Designing a minibinder against a Corynebacterium HNH endonuclease family protein

The target was an HNH endonuclease family protein from Corynebacterium, possibly a single domain of it.

Target sequence: MRVVAGRPTVTGYKRERFDVWAGSADCNTRHKVLAAWFGGSVCSLDDDSLREIPDPYTGDPVGAHEVDIDHIYPLAAAWDFGAYTWDAERRRRFGNDIETNLVPTRSAVNRDKGDASPAEWLPEDTKACDYSHRYLAVAIKWDLPVSSADWKAMATACGIRARKGTK

The starting design was a helical minibinder of 64 residues.

Starting sequence: SVEEELEELKSAFREAARNGNGDKDELRKLLKRFKEAVKKSDLDPEEKEELIDFVEFMYEAVFR

This is the structural model for those sequences.
Amino acid sequence: MRVVAGRPTVTGYKRERFDVWAGSADCNTRHKVLAAWFGGSVCSLDDDSLREIPDPYTGDPVGAHEVDIDHIYPLAAAWDFGAYTWDAERRRRFGNDIETNLVPTRSAVNRDKGDASPAEWLPEDTKACDYSHRYLAVAIKWDLPVSSADWKAMATACGIRARKGTK
Amino acid sequence: SVEEELEELKSAFREAARNGNGDKDELRKLLKRFKEAVKKSDLDPEEKEELIDFVEFMYEAVFR
């Protein structure tokens, strides 16, 4: 994982470059994430599920019909930081990385975050360090950088001294 | 060199992150080796602390 001075702007981003969501209309990545978090059969989305979970960003209870699937490390950020150089298969795997980069959260929270990196947006204080660990894990897994400002925000969220980003 | 050891450690963290639960004991050994290389280096004390904090944060992120 590298720390870089800032986030560049790279033209040509669109969500379709990451092939989200991979799979069929009845059985795609969203269905798999919902099954993993809310229960039920994989690729048999149970709209009658009344199970709630704690929202990973707020801690408040949410149901499956109230959430969108968030990319912890946003697609637009990944594009700007180097995914524009990847082949399409690697971008598809990144965009559909259920194990590391995808969580459900209340739709309004997802909209508020947008494509912001940690310096611009962190979840509730009690969730900010866990979010920062998840963000770093994605960056490590995918060999993506974080900006110096993002590094500092994440370190602060976890109570770690970070006077300067390591270059 | 510290730079070579850091790149080996980053590669090991990347593999652990891809597997979701890499070999924690092996990464601990690599981390210890890296910290020893930093201690022996010509870096000033503040740079040494920053490198140590950096790799510890990466370790915590992977094994949270």
């Amino acid at each position: 994982m590298r720390v870089v001075a800032g986030r560049p702007t790279v033209t040509g981003y669109k969500r379709e470059r990451f092939d989200v969501w991979a799979g069929s209309a009845d059985c795609n990545t969203r269905h798999k994430v919902l099954a993993a978090w809310f229960g039920g059969s994989v690729c048999s989305l149970d709209d009658d599920s009344l199970r709630e979970i704690p929202d990973p960003y707020t801690g408040d209870p949410v149901g499956a019909h109230e959430v969108d699937i968030d990319h912890i490390y946003p697609l637009a950020a990944a594009w700007d930081f180097g995914a524009y150089t990847w082949d399409a298969e690697r971008r598809r795997r990144f965009g559909n990385d259920i194990e590391t980069n995808l969580v459900p959260t209340r739709s309004a929270v997802n909209r508020d975050k947008g494509d912001a990196s940690p310096a611009e947006w962190l979840p509730e204080d009690t969730k900010a360090c866990d979010y920062s660990h998840r963000y770093l894990a994605v960056a490590i897994k995918w060999d993506l950088p974080v900006s110096s400002a993002d590094w500092k925000a994440m370190a602060t969220a976890c109570g770690i001294r970070a006077r300067k980003g390591t270059k | 060199s510290v730079e070579e050891e850091l790149e080996e450690l980053k590669s090991a963290f990347r593999e652990a992150a891809r597997n979701g639960n890499g070999d924690k004991d092996e990464l601990r050994k690599l981390l210890k080796r890296f910290k020893e290389a930093v201690k022996k280096s010509d870096l000033d004390p503040e740079e040494k602390e920053e490198l140590i904090d950096f790799v510890e944060f990466m370790y915590e992120a992977v094994f949270r």

The site on the target comprised a largely hydrophobic helical surface (H133, L136, I140, W151, A155 and C158), neighbored by M1 and bordered by charged residues, including D130, R134, K141, D143, R161 and R163. The binder laid its third helix across this surface, while its first helix reached target I140, K141 and D143.

All structures and binding changes here were computed by a predictive model, not measured. Each design was made from the best so far, called the reference, and compared with it. Residues belong to the binder unless labelled as the target's.

1. D53N with A61M sharply decreased predicted affinity. In the third helix, D53 had formed a salt bridge with target R161, and A61 had rested against target H133 and L136. The variant could not be placed reliably, and either the lost charge or the added bulk might have been responsible.

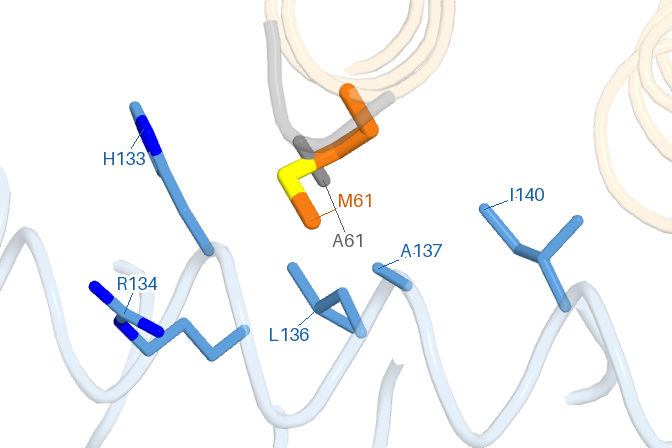
A61M is shown near target H133, L136 and I140, with the old side chain in gray, the new one in orange and target residues in blue. Throughout, dashed lines are the polar contacts of just the one model drawn; a bond that most other predictions lack is treated as absent in the text.

2. A17G with F57L was expected to hurt severely. A17, in the first helix, had touched target I140 and K141, while F57, in the third, had occupied a pocket including target L136, W151 and C158. No dependable complex emerged. Glycine can destabilize a helix, but the two mutations were not separated.

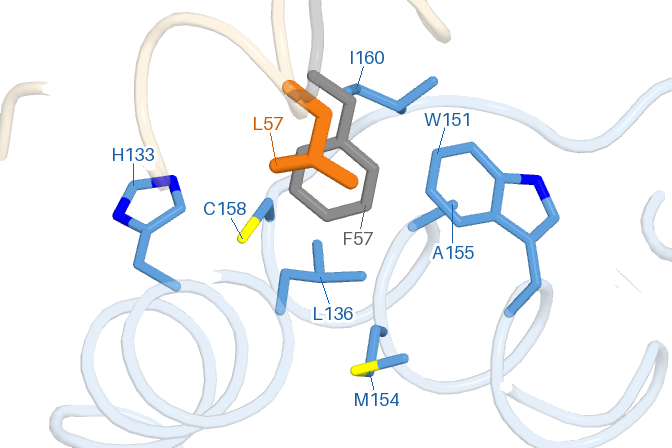
F57L is shown with target L136, W151, C158 and I160.

3. F57Y alone caused a large decrease in predicted affinity. It added only a hydroxyl to the ring in the pocket, yet the binder's position became uncertain. The nonpolar surroundings probably offered too little compensation for burying a polar group.

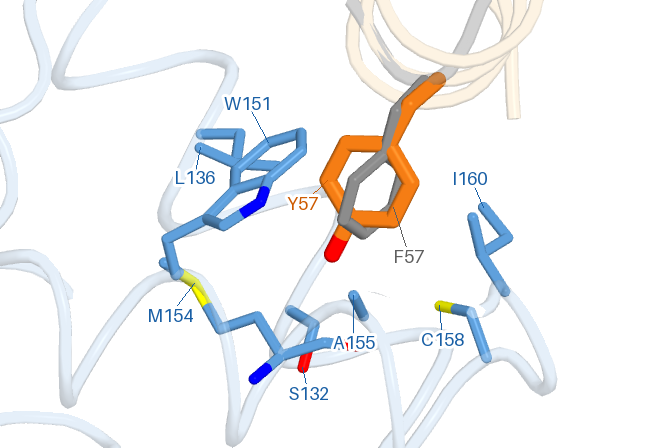
F57Y is shown with target L136, W151, M154 and C158.

4. R64D was expected to hurt greatly. The terminal R64 had lain along target H133 and R134, despite sharing the latter's positive charge. Reversing that charge gave no trustworthy placement, perhaps because aspartate was too short to cover the same surface and could repel target D130.

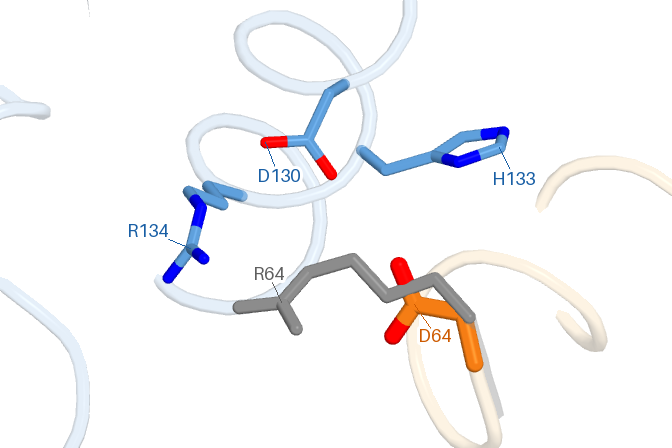
R64D is shown with target D130, H133 and R134.

5. With F54Q and A61P, predicted affinity decreased steeply. F54, in the third helix, had leaned against target M1 and W151. Glutamine removed that aromatic surface, and proline could have distorted the same helix beside target H133 and L136. The resulting complex was too uncertain to apportion blame.

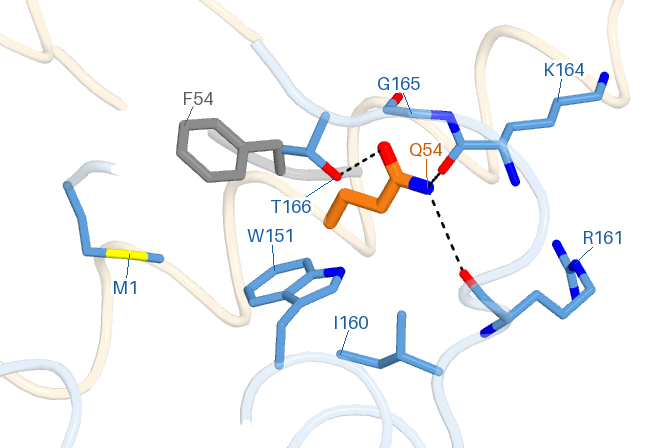
F54Q is shown with target M1, W151 and T166.

6. A61R by itself was expected to hurt badly. The model found no convincing arrangement, suggesting that the space alanine occupied against target H133 and L136 could not accommodate a long, charged side chain.

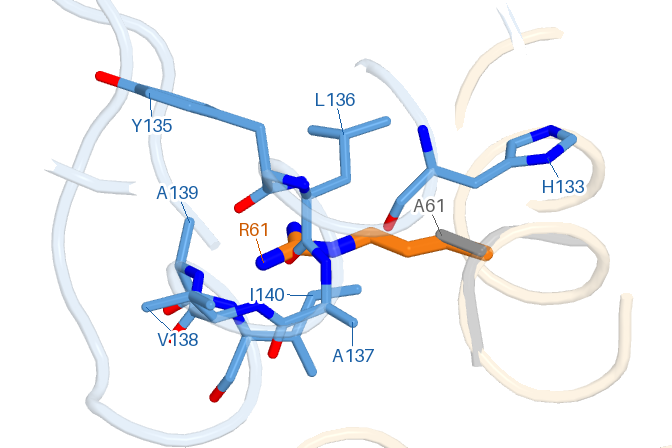
A61R, overlaid on the reference's pose, is shown with target H133, L136, A137 and I140.

7. A17D with F57H greatly decreased predicted affinity. One mutation put a charge where alanine had met target I140 and K141, and the other put a polar ring in the pocket by target W151. Either could have disrupted nonpolar packing, but no reliable structure was available to distinguish them.

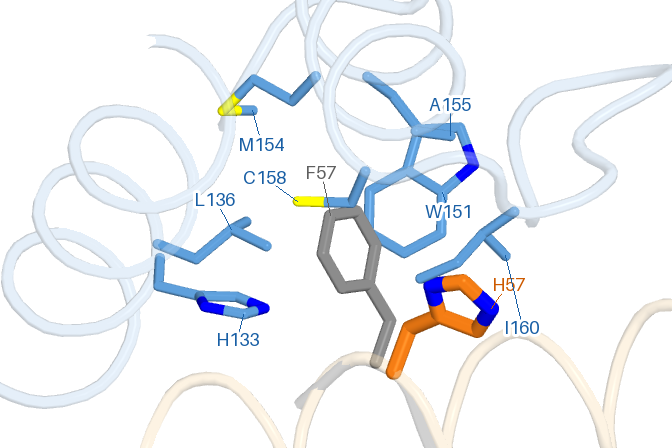
F57H, overlaid on the reference's pose, is shown with target L136, W151 and C158.

8. R18Q with E50D was expected to help. In the first helix, Q18 preserved arginine's contact with target K141, including the hydrogen bond to its backbone, without bringing a positive charge near that lysine. In the third, E50 had only grazed target R163 and K164, whereas D50 formed a salt bridge with target R161, against which E49 now also packed. Either mutation could have contributed, and both entered the reference.

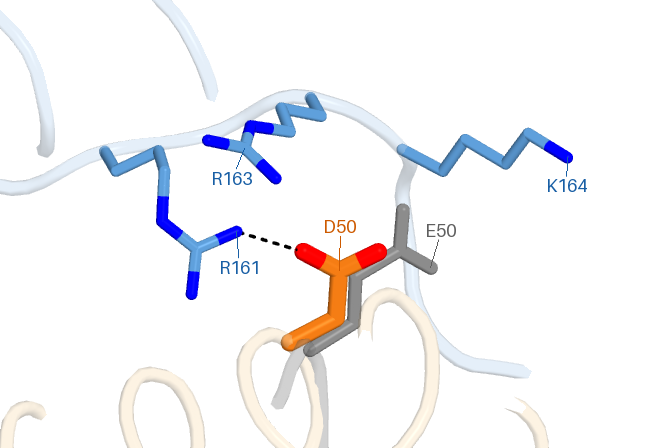
E50D is shown with target R161, R163 and K164.

9. F54Y left predicted affinity essentially unchanged. Tyrosine retained the contacts with target M1 and W151 and added a hydrogen bond to the backbone of the former. However, it lost target T166, and E49 no longer packed against target R161. These changes may have cancelled out, and the reference kept F54.

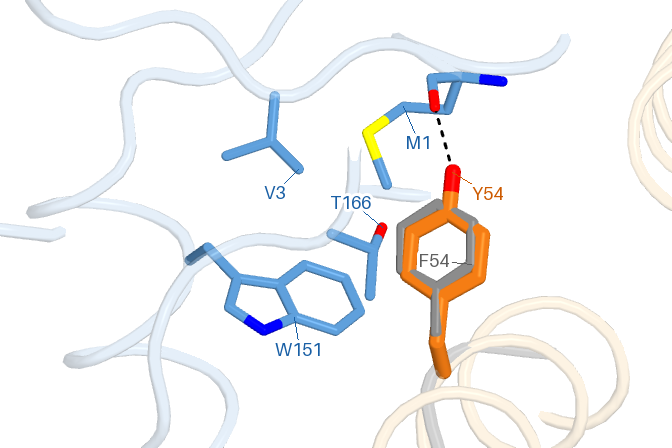
F54Y is shown with target M1, V3, W151 and T166.

10. Predicted affinity decreased drastically with R14Q and F57V. R14, in the first helix, had touched target I140 and formed a salt bridge with target D143, which neutral glutamine could not replace. Valine, short and poorly suited to helices, may also have underfilled the pocket. The binding geometry was unresolved, as was each mutation's share.

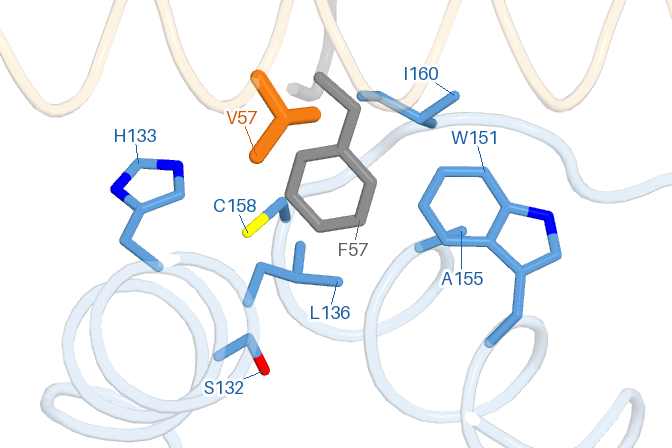
F57V is shown with target L136, W151, A155 and C158.

11. F57Y, now on the reference carrying Q18 and D50, was again expected to hurt severely. This time tyrosine retained phenylalanine's pocket contacts and hydrogen bonded to the backbone of target M154, while E46 gained a salt bridge with target R163. The contacts alone did not explain the loss, though the cost of burying a hydroxyl remained plausible.

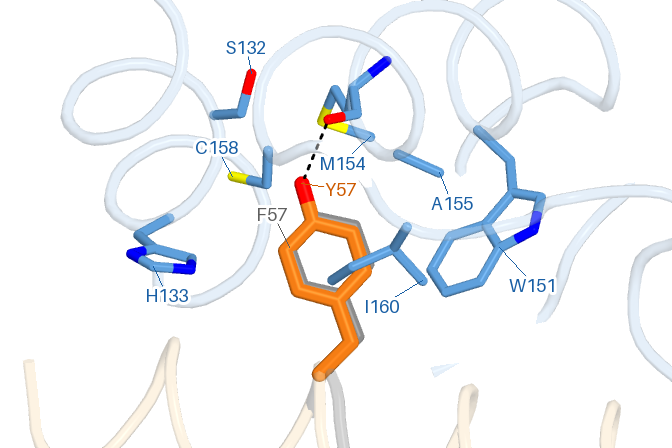
F57Y is shown with target W151, M154, A155 and C158.

12. Q18N with D50G produced a large decrease in predicted affinity. N18 kept glutamine's interactions with target K141, but G50 lost the salt bridge to target R161 and merely skimmed target R163 and T166. L51 gained contact with target G165, while R14 slipped from target I140 and E49 stopped packing against target R161. The lost acid and a more flexible helix were likely causes, although N18 was not cleared.

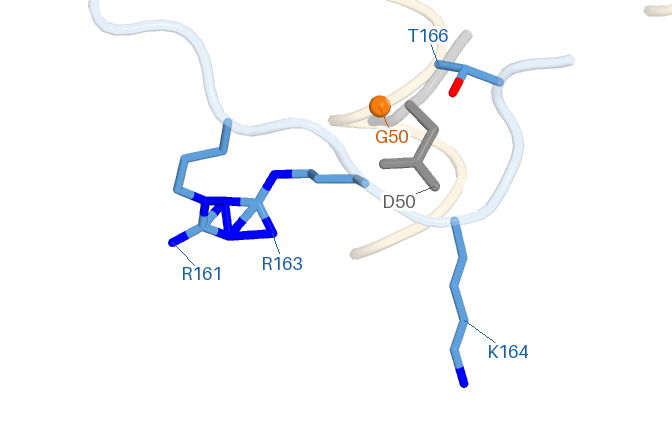
D50G is shown with target R161, R163, K164 and T166.

13. R64F increased predicted affinity. R64 had by now formed a salt bridge with target D130, but still lay near the like charge of target R134. Phenylalanine rested against both and against target H133, apparently supplying broad contact without repulsion. Although D53 lost touch with target I160, and E60 with target H133, F64 joined the reference.

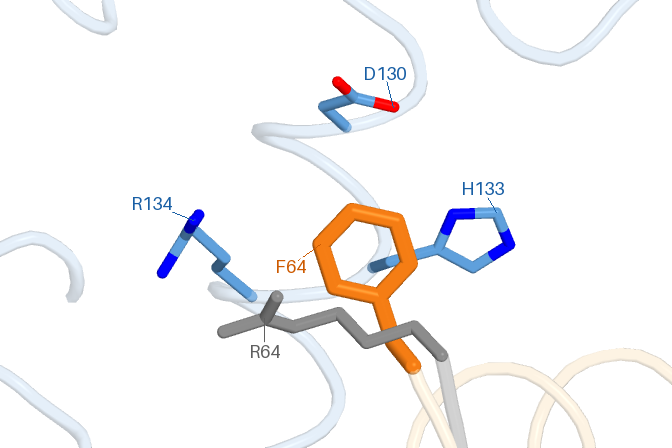
R64F is shown with target D130, H133 and R134.

14. F64N was expected to hurt a great deal. Asparagine lost the ring's contacts with target D130 and R134 and scarcely reached target H133, although E60 regained contact there. Being uncharged was evidently insufficient, and the position seemed to need a large side chain.

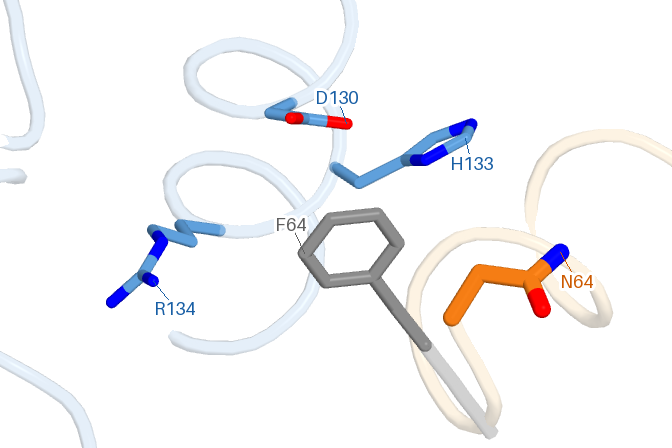
F64N is shown with target D130, H133 and R134.

15. F13L with F57L increased predicted affinity. Position 13, in the first helix, only brushed target I140 before and after. L57 gave up target H133, M154 and A155, kept target L136, W151 and C158, and reached target I160. D53 also regained target I160, and E60 touched target H133. Leucine may have let the helix settle more closely, but neither mutation was isolated, and both were carried forward. The loss in design 2 might therefore have reflected A17G or the different background.

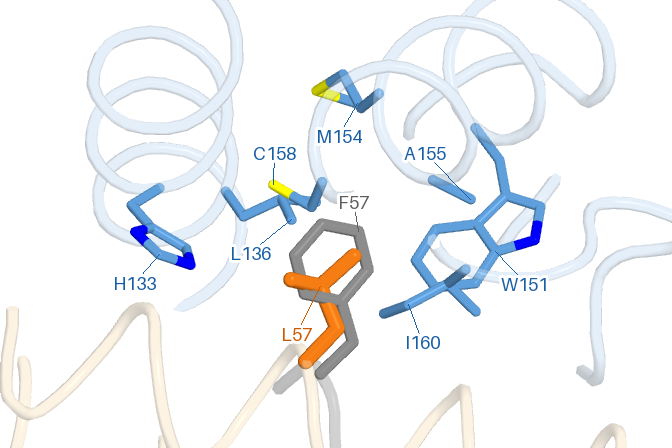
F57L is shown with target L136, W151, C158 and I160.

16. N21G was expected to make little difference. Neither asparagine nor glycine at this loop position made a lasting contact with the target, and the reference retained N21.

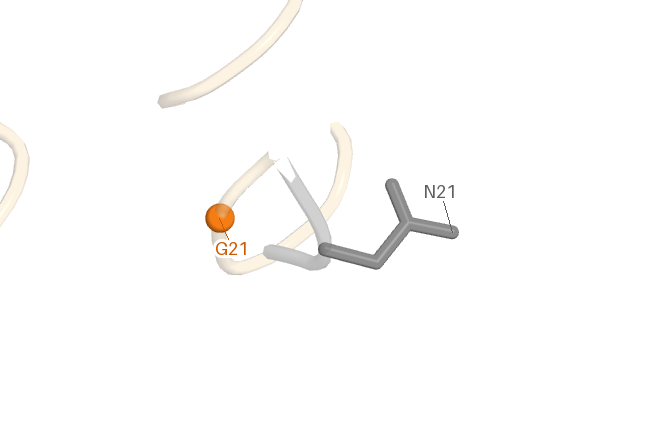
N21G is shown with no target residue close enough to be drawn.

17. F54M with M58L decreased predicted affinity. F54 had spanned target M1, V3, W151 and T166, whereas methionine reached only the tryptophan. One turn along the helix, L58 kept the contacts with target M1 and I140 and added target L136. Loss of the broad ring was the likelier cause, though it was not tested alone.

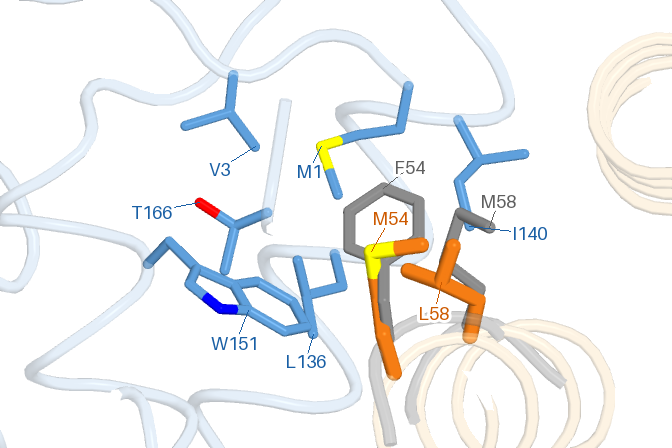
F54M and M58L are shown with target M1, V3, L136, I140, W151 and T166.

18. The reversion F64R was expected to hurt. Arginine still lay against target H133 and R134, but lost target D130 and restored the pairing of like charges. E46 also lost its contact and salt bridge with target R163. As in design 13, the neutral ring appeared better suited.

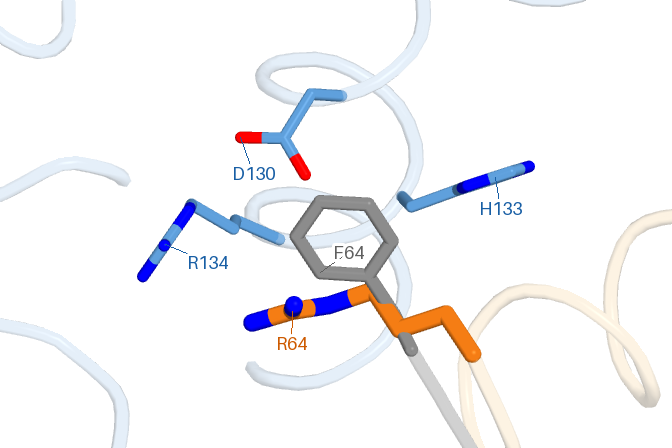
F64R is shown with target D130, H133 and R134.

19. Predicted affinity decreased with L6F and E47K. L6, in the first helix, had glanced against target K167, and F6 made no persistent contact. Position 47, in the third, made none with either side chain. Direct contacts explained little, though a new lysine near the target's basic loop, or altered packing within the binder, might have mattered.

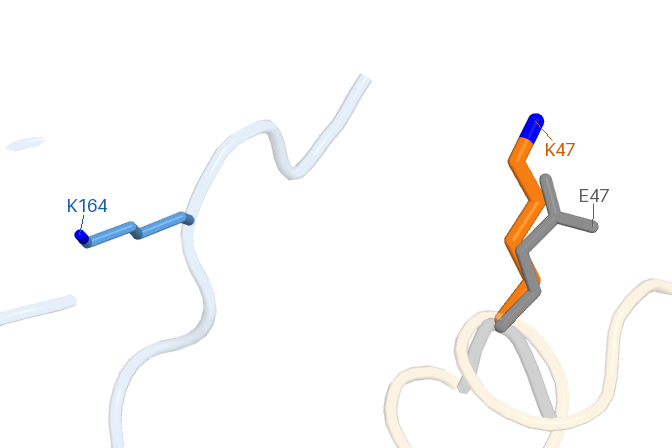
E47K is shown with target K164.

The best overall was design 15, carrying F13L, R18Q, E50D, F57L and R64F. Its predicted affinity was far higher than that of the start, and its interface was modelled with confidence.

Final sequence: SVEEELEELKSALREAAQNGNGDKDELRKLLKRFKEAVKKSDLDPEEKEDLIDFVELMYEAVFF

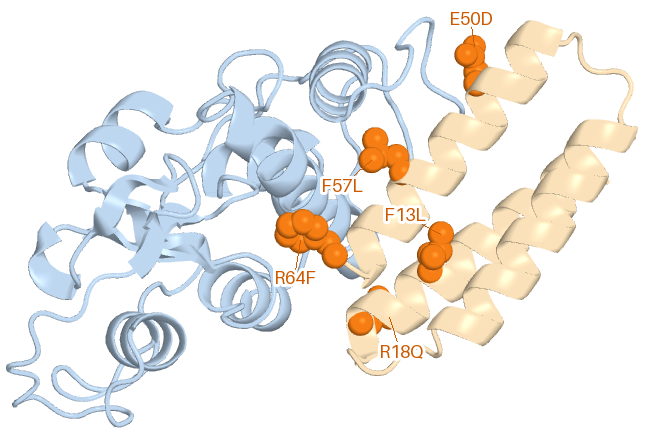
The final complex is shown with the target in pale blue, the binder in pale orange and side chains that differ from the start as orange spheres.

The predictions favored a nonpolar core along the third helix. Position 57 suited leucine (tested with L13) or phenylalanine in the pocket by target L136, W151 and C158. Position 54 suited an aromatic ring against target M1 and W151, while M58 and V62 covered target I140. Position 61 appeared to need a small residue, and position 64 a large, neutral ring across target D130, H133 and R134.

Around this core, the favored design matched the target's charges. In the final model, E49 paired with target R161, E46 and D50 with target R163, and R14 with target D143, while A17 and Q18 met target K141. The clearest things to avoid were tyrosine at 57, arginine at 61 and short polar residues at 64. On the weaker evidence of paired mutations, the predictions also discouraged glycine or proline in the contacting helices, removal of the interface's salt bridges, and added positive charge near the target's basic loop.